# Mutating a helical minibinder against an actinomycete HIT domain

The target is a HIT (histidine triad) domain-containing protein from Actinomycetes, and the sequence used here may be one domain of it.

Target sequence: MREDASLNSVQRENDTCYVRLDNYPAAEGHVEVVPKRHVVSFFELTPREVLDAYALLVESQAELNSTHQPDGYTIGVNEGRAAGRTIDHLHIHLVPRHDGDVADPRGGIRQVLPGPSPDEWAG

The site is a largely nonpolar surface formed by a helix and neighbouring strands, and the binder is a minibinder of 63 residues.

Starting design: SPARFLLERLKQAREDGDDERAIMLAFLAIVSANGNGFFDDDEDERELVEYAQEVLDEMLAAA

Predicted starting complex, target first:
Amino acid sequence: MREDASLNSVQRENDTCYVRLDNYPAAEGHVEVVPKRHVVSFFELTPREVLDAYALLVESQAELNSTHQPDGYTIGVNEGRAAGRTIDHLHIHLVPRHDGDVADPRGGIRQVLPGPSPDEWAG
Amino acid sequence: SPARFLLERLKQAREDGDDERAIMLAFLAIVSANGNGFFDDDEDERELVEYAQEVLDEMLAAA
């Protein structure tokens, strides 16, 4: 029964990776691709794990395109505690994005730190 | 440009037959591009992502 609750969050899997719903989603449909091996760093992935993760990202994106019709995606990892990692196991995030979900999406990853606004560098 | 540089490195890995390097470079390219708007209309970034996806699709089909 306890395993059923855990397994219900898993949407897809293949030999080395699985997809699960994010517990604290940034947007509706936010999922994570997670290697089955205890891997902490993105840079520790083997080529086989990379291919398996990519396959799951493609499949998840296809499903999200059908169910949520997003205008784009944010894909990323929190590599290290300074970058926001809270769990010592790699999660590759796939976040569906819709036009207007934030006021100014320009810069994307740059917005994780205080710095020049897009108006200052985008001209 | 950074995208052009990475694209050339990825093409070189394919010419060299270094499939593992090609896989890792292609995945890095996709995760780095990420559709975040920094290179939104950059032709080099678009070409990089398209080629990287083709490489990964090919490697998946062969696996």
């Amino acid at each position: 029964m306890r395993e059923d609750a855990s397994l219900n969050s898993v949407q897809r899997e293949n030999d080395t990776c699985y997809v699960r719903l994010d517990n604290y989603p940034a947007a509706e449909g936010h999922v994570e691709v997670v290697p089955k091996r205890h891997v902490v760093s993105f840079f520790e992935l083997t080529p086989r794990e990379v291919l398996d993760a990519y396959a799951l990202l493609v499949e998840s994106q296809a499903e999200l395109n059908s169910t949520h019709q997003p205008d784009g995606y944010t894909i990323g990892v929190n590599e290290g505690r300074a970058a926001g990692r809270t769990i010592d196991h790699l999660h590759i995030h796939l976040v569906p994005r819709h036009d207007g979900d934030v006021a100014d999406p320009r810069g994307g990853i740059r917005q994780v730190l205080p710095g020049p606004s897009p108006d200052e560098w985008a001209g | 440009s950074p995208a052009r540089f990475l694209l050339e490195r990825l093409k070189q890995a394919r010419e060299d037959g270094d499939d593992e390097r090609a896989i890792m470079l292609a995945f890095l390219a996709i995760v780095s591009a990420n559709g975040n708007g920094f290179f939104d209309d950059d032709e080099d970034e678009r070409e990089l992502v398209e080629y990287a996806q083709e490489v990964l699709d090919e490697m998946l089909a062969a696996a």

In the starting model, binder helix 2 lays E20, I23 and M24 around target P47, while its F27 reaches target F42, V50, Y54, L57 and I92. Binder helix 3 runs past target L51, Y54 and A55. Between these helices, binder loop residue N34 hydrogen bonds to the backbone of target I75.

The structures and binding effects described here, however plausible, are computed rather than measured. Each step mutates the running best, initially the starting design, and is compared with it.

## The contact helices and the loop between them

Step 1 is L56W, in binder helix 3, where the leucine rests against target Y54. The mutation is predicted to weaken binding greatly and is dropped. The variant has no reliable placement on the target, perhaps because an indole is too bulky for the space beside the tyrosine.

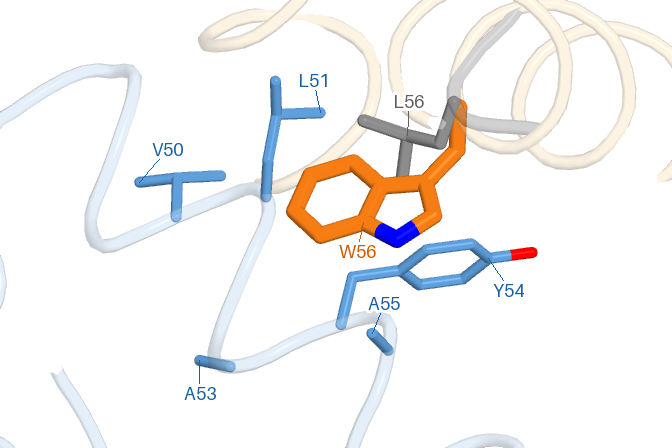
L56W near target L51, Y54 and A55, with the old side chain in gray, the new one in orange and target residues in blue. Here and below, any dashes link polar atoms that lie close in one sampled model; the text counts only contacts that most of the models share.

Step 2 is E20D/L28F/N36Q/F38Y. In helix 2, E20 touches target P47 and L28 has no consistent partner. In the loop, N36 grazes target G107, G108 and I109, and F38 grazes target R110. The combination comes out ahead in the prediction and becomes the running best.

Binder D20 stays on target P47, and F28 now meets target F43. Binder Q36 forms a main-chain hydrogen bond with the backbone of target I109, while Y38 lies against target R97 and P105 and hydrogen bonds to the backbone of target H98 and D99. Both the aromatic pairing and the added polar contacts could help, but no single mutation can be credited.

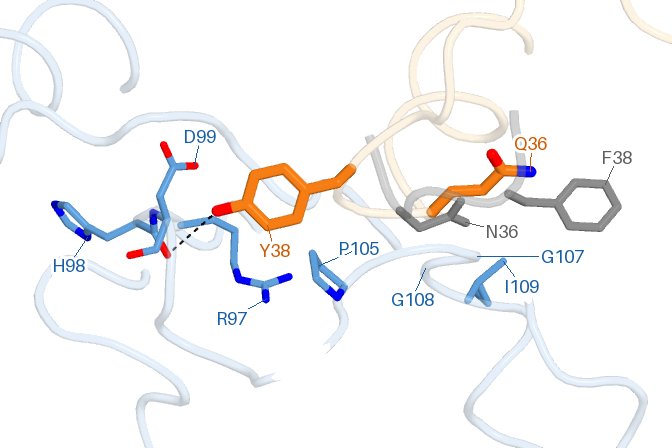
F38Y and N36Q with target R97, H98, D99, P105 and I109.

Step 3, V31H, changes a helix 2 valine that touches target F42. Predicted binding weakens sharply, so the valine stays. No dependable complex emerges, which suggests that a larger, polar ring is hard to bury on this nonpolar surface.

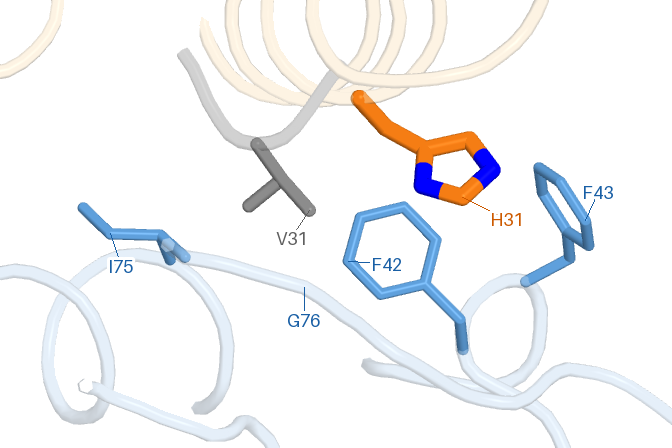
V31H beside target F42, F43, I75 and G76.

Step 4 makes D57L in helix 3, where the aspartate hydrogen bonds to target Y54. The variant comes out behind in the prediction and is set aside. The leucine still touches the tyrosine, but its side chain cannot accept a hydrogen bond, and nonpolar contact apparently does not make up the difference.

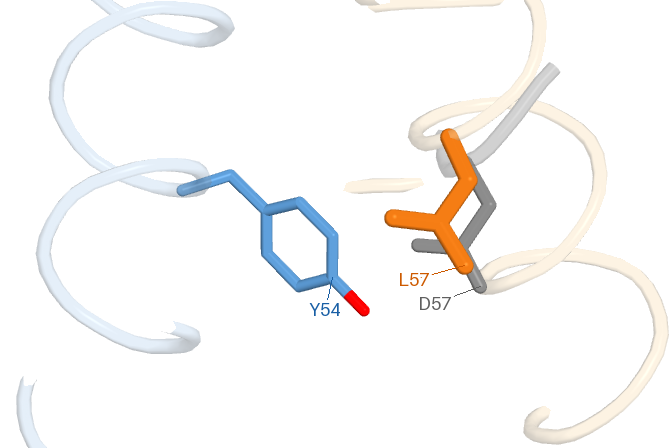
D57L next to target Y54.

Step 5 combines F27W/G35I/Y38H/Q53V. Binder F27 sits among target F42, V50, Y54, L57 and I92, and Y38 holds the loop contacts from step 2. Binder G35 skims target T74, I75 and I109, and Q53 skims target Y54. This set falls far behind in the prediction and is discarded.

Binder W27 keeps the same neighbours, while I35 and V53 make only faint contact. Binder H38 loses the tyrosine's interactions, and the unchanged I30 comes away from target Y54. Crowding by the indole and the loss of loop contacts are both possible causes.

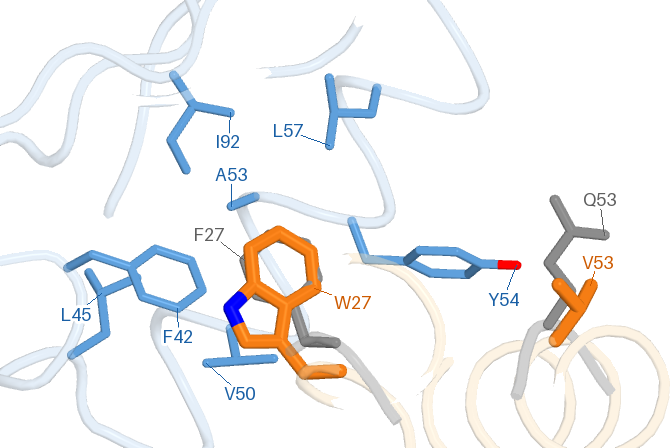
F27W and Q53V with target F42, V50, Y54, L57 and I92.

## The nonpolar surface around target V50 and Y54

Step 6, F27M, replaces the binder ring that lies among target F42, V50, Y54, L57 and I92. It is predicted to strengthen binding, and M27 is carried forward. The binder shifts, and the methionine exchanges target I92 for A53 while keeping the other partners. A flexible nonpolar chain may follow this pocket better than a rigid ring does.

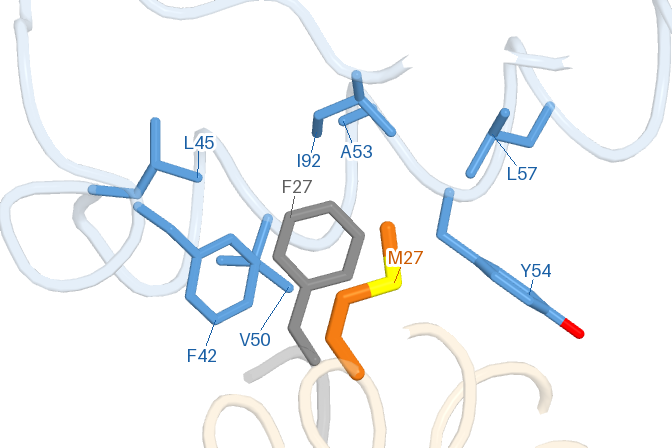
F27M among target F42, V50, A53, Y54, L57 and I92.

Step 7 is L56S, at the binder leucine beside target Y54. The prediction puts it far behind the running best, which keeps its leucine. The model finds no convincing bound arrangement. A short, polar serine probably cannot supply the nonpolar surface that covers the tyrosine.

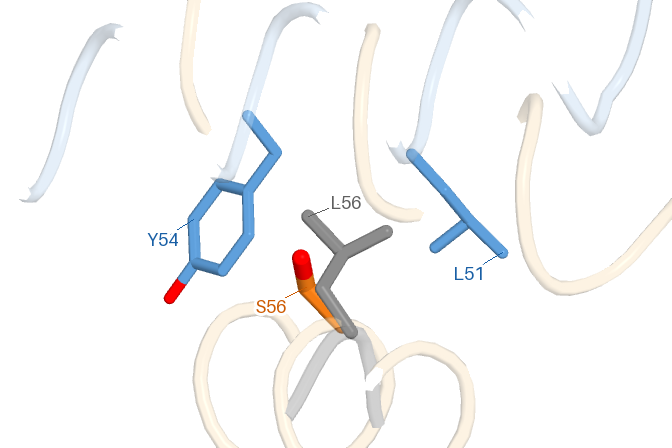
L56S near target L51 and Y54.

Step 8 introduces I23T in helix 2, where the isoleucine spans target P47, V50 and L51. The mutation is predicted to weaken binding and is not kept. The binder moves, and the threonine retains target V50 and L51 but loses P47. Being smaller and more polar, it likely covers this patch less well.

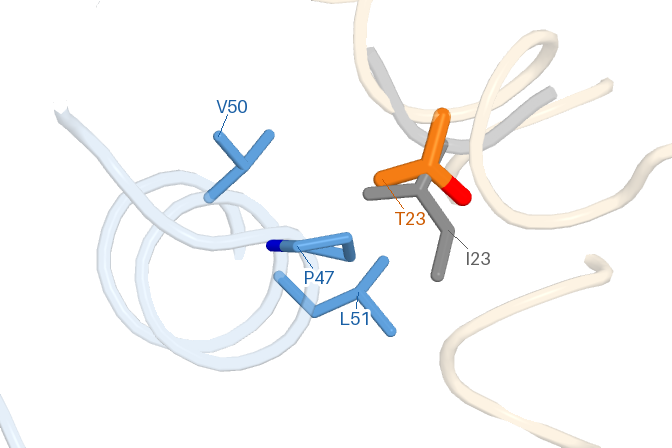
I23T against target P47, V50 and L51.

Step 9 applies V31H to the design that now carries M27, in which the valine touches target V77. It comes out far behind in the prediction, as in step 3, and is dropped. The placement is again uncertain. Histidine thus seems unsuitable in either background, though its size and polarity cannot be separated as causes.

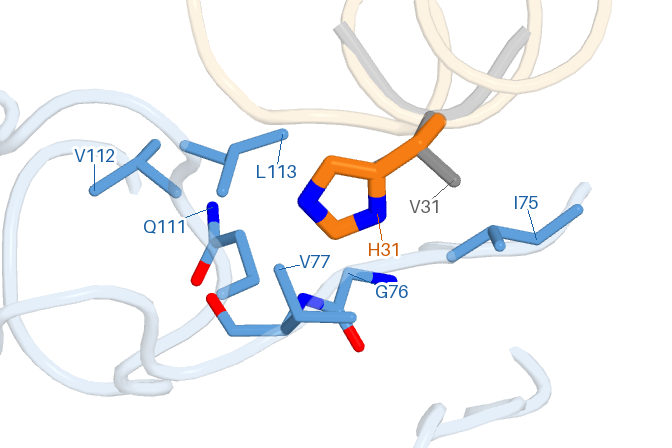
V31H near target I75, V77, Q111 and L113.

Step 10, L56I, exchanges the binder leucine on target Y54 for its isomer. Predicted binding is much weaker, and the running best stands. There is no trustworthy complex to inspect. Since size and hydrophobicity hardly change, shape is the likely issue: isoleucine branches closer to the backbone, which can alter both its reach and its fit within a helix.

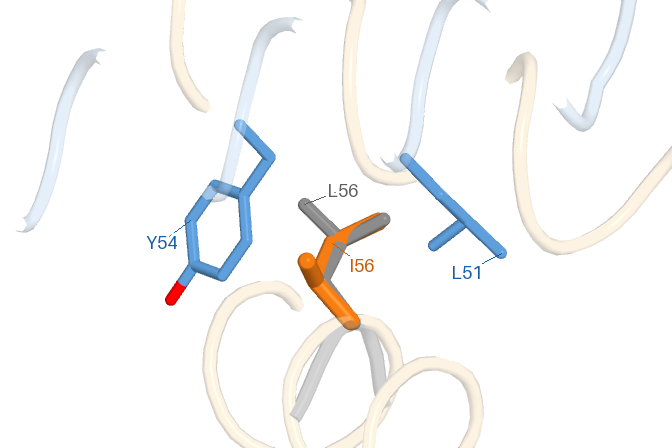
L56I beside target L51 and Y54.

Step 11 makes the reverse exchange, I23L, at the binder residue covering target P47, V50 and L51. The two designs come out about level in the prediction, and I23 is retained. Leucine reaches the same partners, and elsewhere binder F5 gains contact with target A122. Taken with step 8, this suggests that nonpolar bulk matters more here than the branch point.

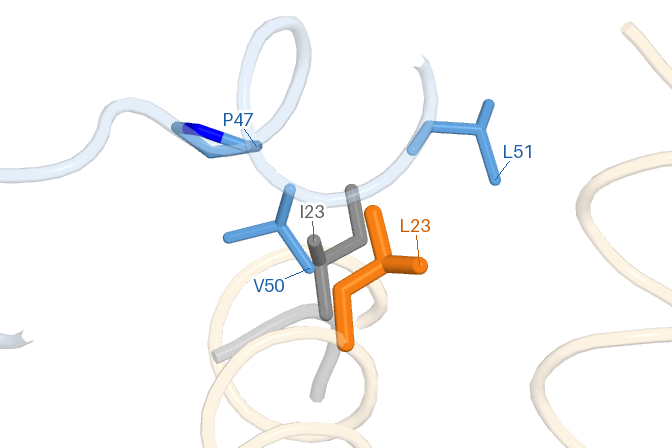
I23L against target P47, V50 and L51.

## Contacts with the target strands and helix

Step 12 is F28Y/V31W/Q36V/D57F. Binder F28 touches target F42 and F43, V31 touches target V77, and Q36 by now has no lasting contact. Binder D57 both leans on target Y54 and hydrogen bonds to it. Together the mutations are predicted to weaken binding greatly, and none is kept. The variant cannot be placed reliably. A bulky tryptophan facing the strand, a hydroxyl among the phenylalanines and the missing aspartate could each contribute.

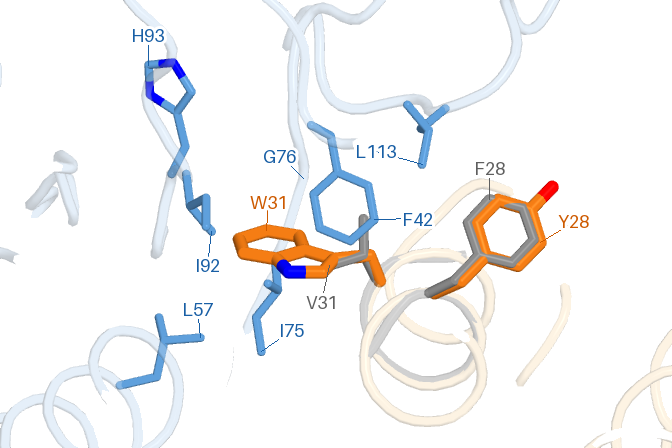
V31W and F28Y near target F42, L57, I75, I92 and L113.

Step 13, L56A, shortens the binder side chain on target Y54 to a methyl group. It lands far behind in the prediction and is rejected. This time a complex is still modelled, with the alanine touching the tyrosine. Merely reaching that ring appears insufficient, and leucine's fuller volume probably supports the surrounding packing.

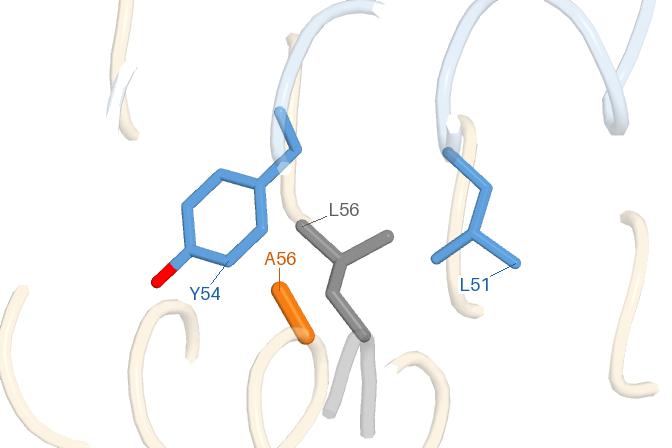
L56A near target L51 and Y54.

Step 14 is D57I, at the binder aspartate that rests on target Y54 and hydrogen bonds to it. Binding is predicted to weaken, so D57 remains. The binder shifts, and the isoleucine only brushes the tyrosine. As with leucine in step 4, losing the hydrogen bond acceptor is the simplest explanation.

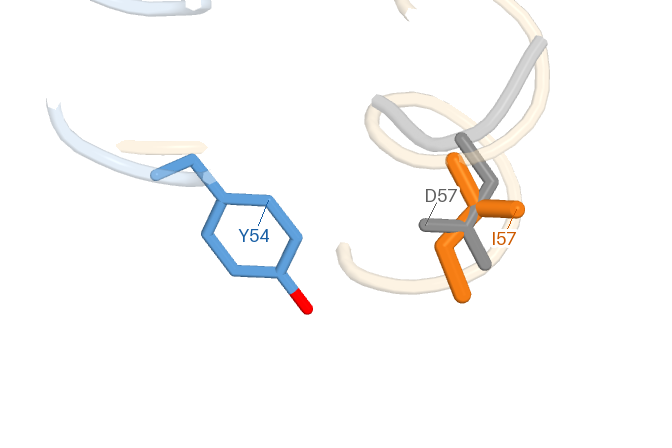
D57I next to target Y54.

Step 15 places M27R where the methionine contacts target F42, V50, A53, Y54 and L57. The variant comes out far behind in the prediction and is dropped. No credible binding mode is found, consistent with the high cost of burying a charged group in a nonpolar pocket.

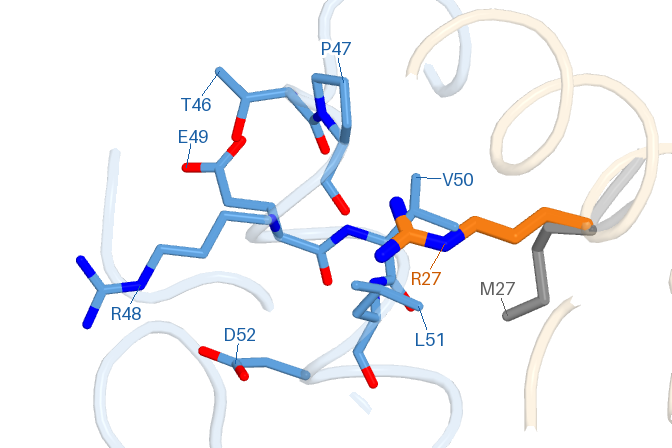
M27R with the target stretch from T46 to D52.

Step 16 combines I23M/N34Y/L56Y/L60V. Binder I23 covers target P47, V50 and L51, N34 meets target I75, L56 meets target Y54, and L60 lies on target L51 and A55. A large weakening of binding is predicted, leaving the running best unchanged. The variant's position on the target is unresolved. L56Y is a reasonable suspect given the single mutations there, but the others may share the blame.

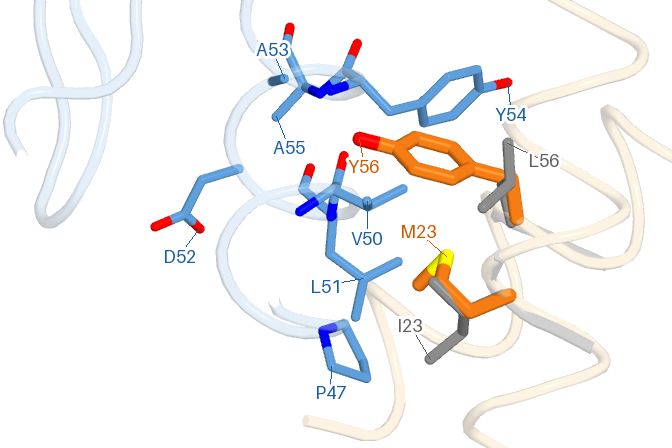
I23M and L56Y along target P47, V50, L51, Y54 and A55.

## Helix 1 and the rim of the interface

Step 17 is F5A/V31H/S32N/E50A. Binder F5 in helix 1 and E50 in helix 3 have no regular target partners, V31 touches target V77, and S32 grazes target L113. The set comes out far behind in the prediction and is discarded. It yields no reliable complex. V31H alone does the same in step 9, so this result says little about the other mutations.

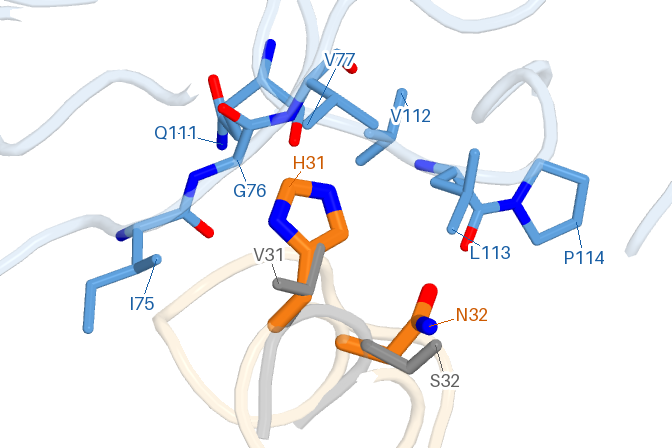
V31H and S32N near target V77, Q111, L113 and P114.

Step 18, Q53K, changes a helix 3 glutamine that only skims target Y54. The mutation is predicted to strengthen binding and joins the running best. The lysine makes the same glancing contact, so the contacts do not explain the gain.

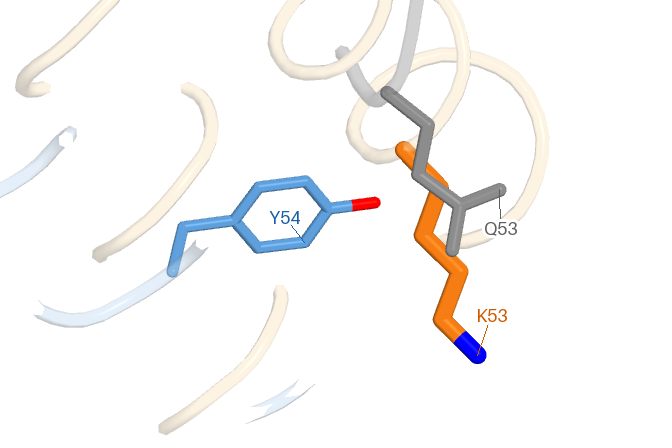
Q53K beside target Y54.

Step 19 is F5E, at a binder phenylalanine that now rests on target D119. Predicted binding is essentially unchanged, and F5 stays. The glutamate finds no steady partner, while binder R9 gains a salt bridge with target D119. That pairing may offset the lost contact, or this edge may simply contribute little.

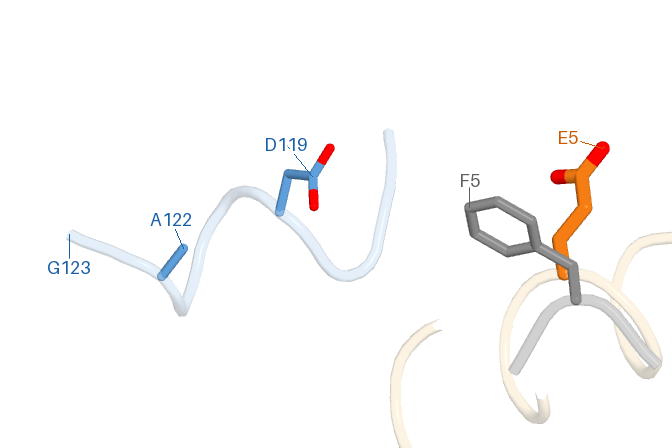
F5E near target D119, A122 and G123.

## The whole interface

The best design overall comes from step 18 and carries E20D/F27M/L28F/N36Q/F38Y/Q53K. It comes out far ahead of the starting design in the prediction, and its interface is modelled with confidence.

Final design: SPARFLLERLKQAREDGDDDRAIMLAMFAIVSANGQGYFDDDEDERELVEYAKEVLDEMLAAA

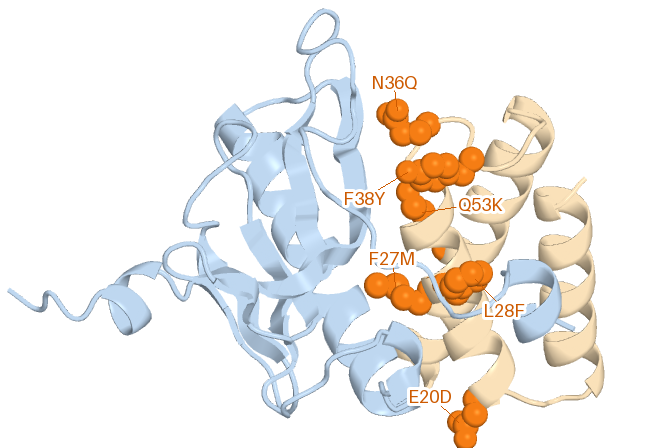
The final complex, with the target in pale blue, the binder in pale orange and side chains that differ from the start as orange spheres.

The predictions favor a nonpolar face on binder helix 2 that closely matches the target's shape. At position 27, methionine suits the pocket of target F42, V50, Y54 and L57 better than phenylalanine does, and arginine is best avoided. Position 23 accepts isoleucine or leucine over target P47 and V50, but does worse with threonine. Position 31, against target V77, strongly prefers valine to histidine. Binder M24, L25 and F28 extend this face to target W121, with F28 also meeting target F42 and F43, although their individual contributions are untested.

On binder helix 3, the predictions favor a specific grip on target Y54. Position 56 calls for leucine, since the larger, smaller and differently branched replacements all fall far behind. Position 57 does better with a hydrogen-bonding aspartate than with an aliphatic side chain. Binder M59 and L60 cover target L51 alongside them, and lysine is preferred to glutamine at binder position 53 for reasons that remain unclear.

There appears to be more freedom at the rim, where binder position 5 tolerates a charge and the loop changes partners from one running best to another. In the centre, the predictions favor keeping the nonpolar side chains well fitted, preserving the hydrogen bond to target Y54 and keeping polar or charged groups out of the nonpolar contacts.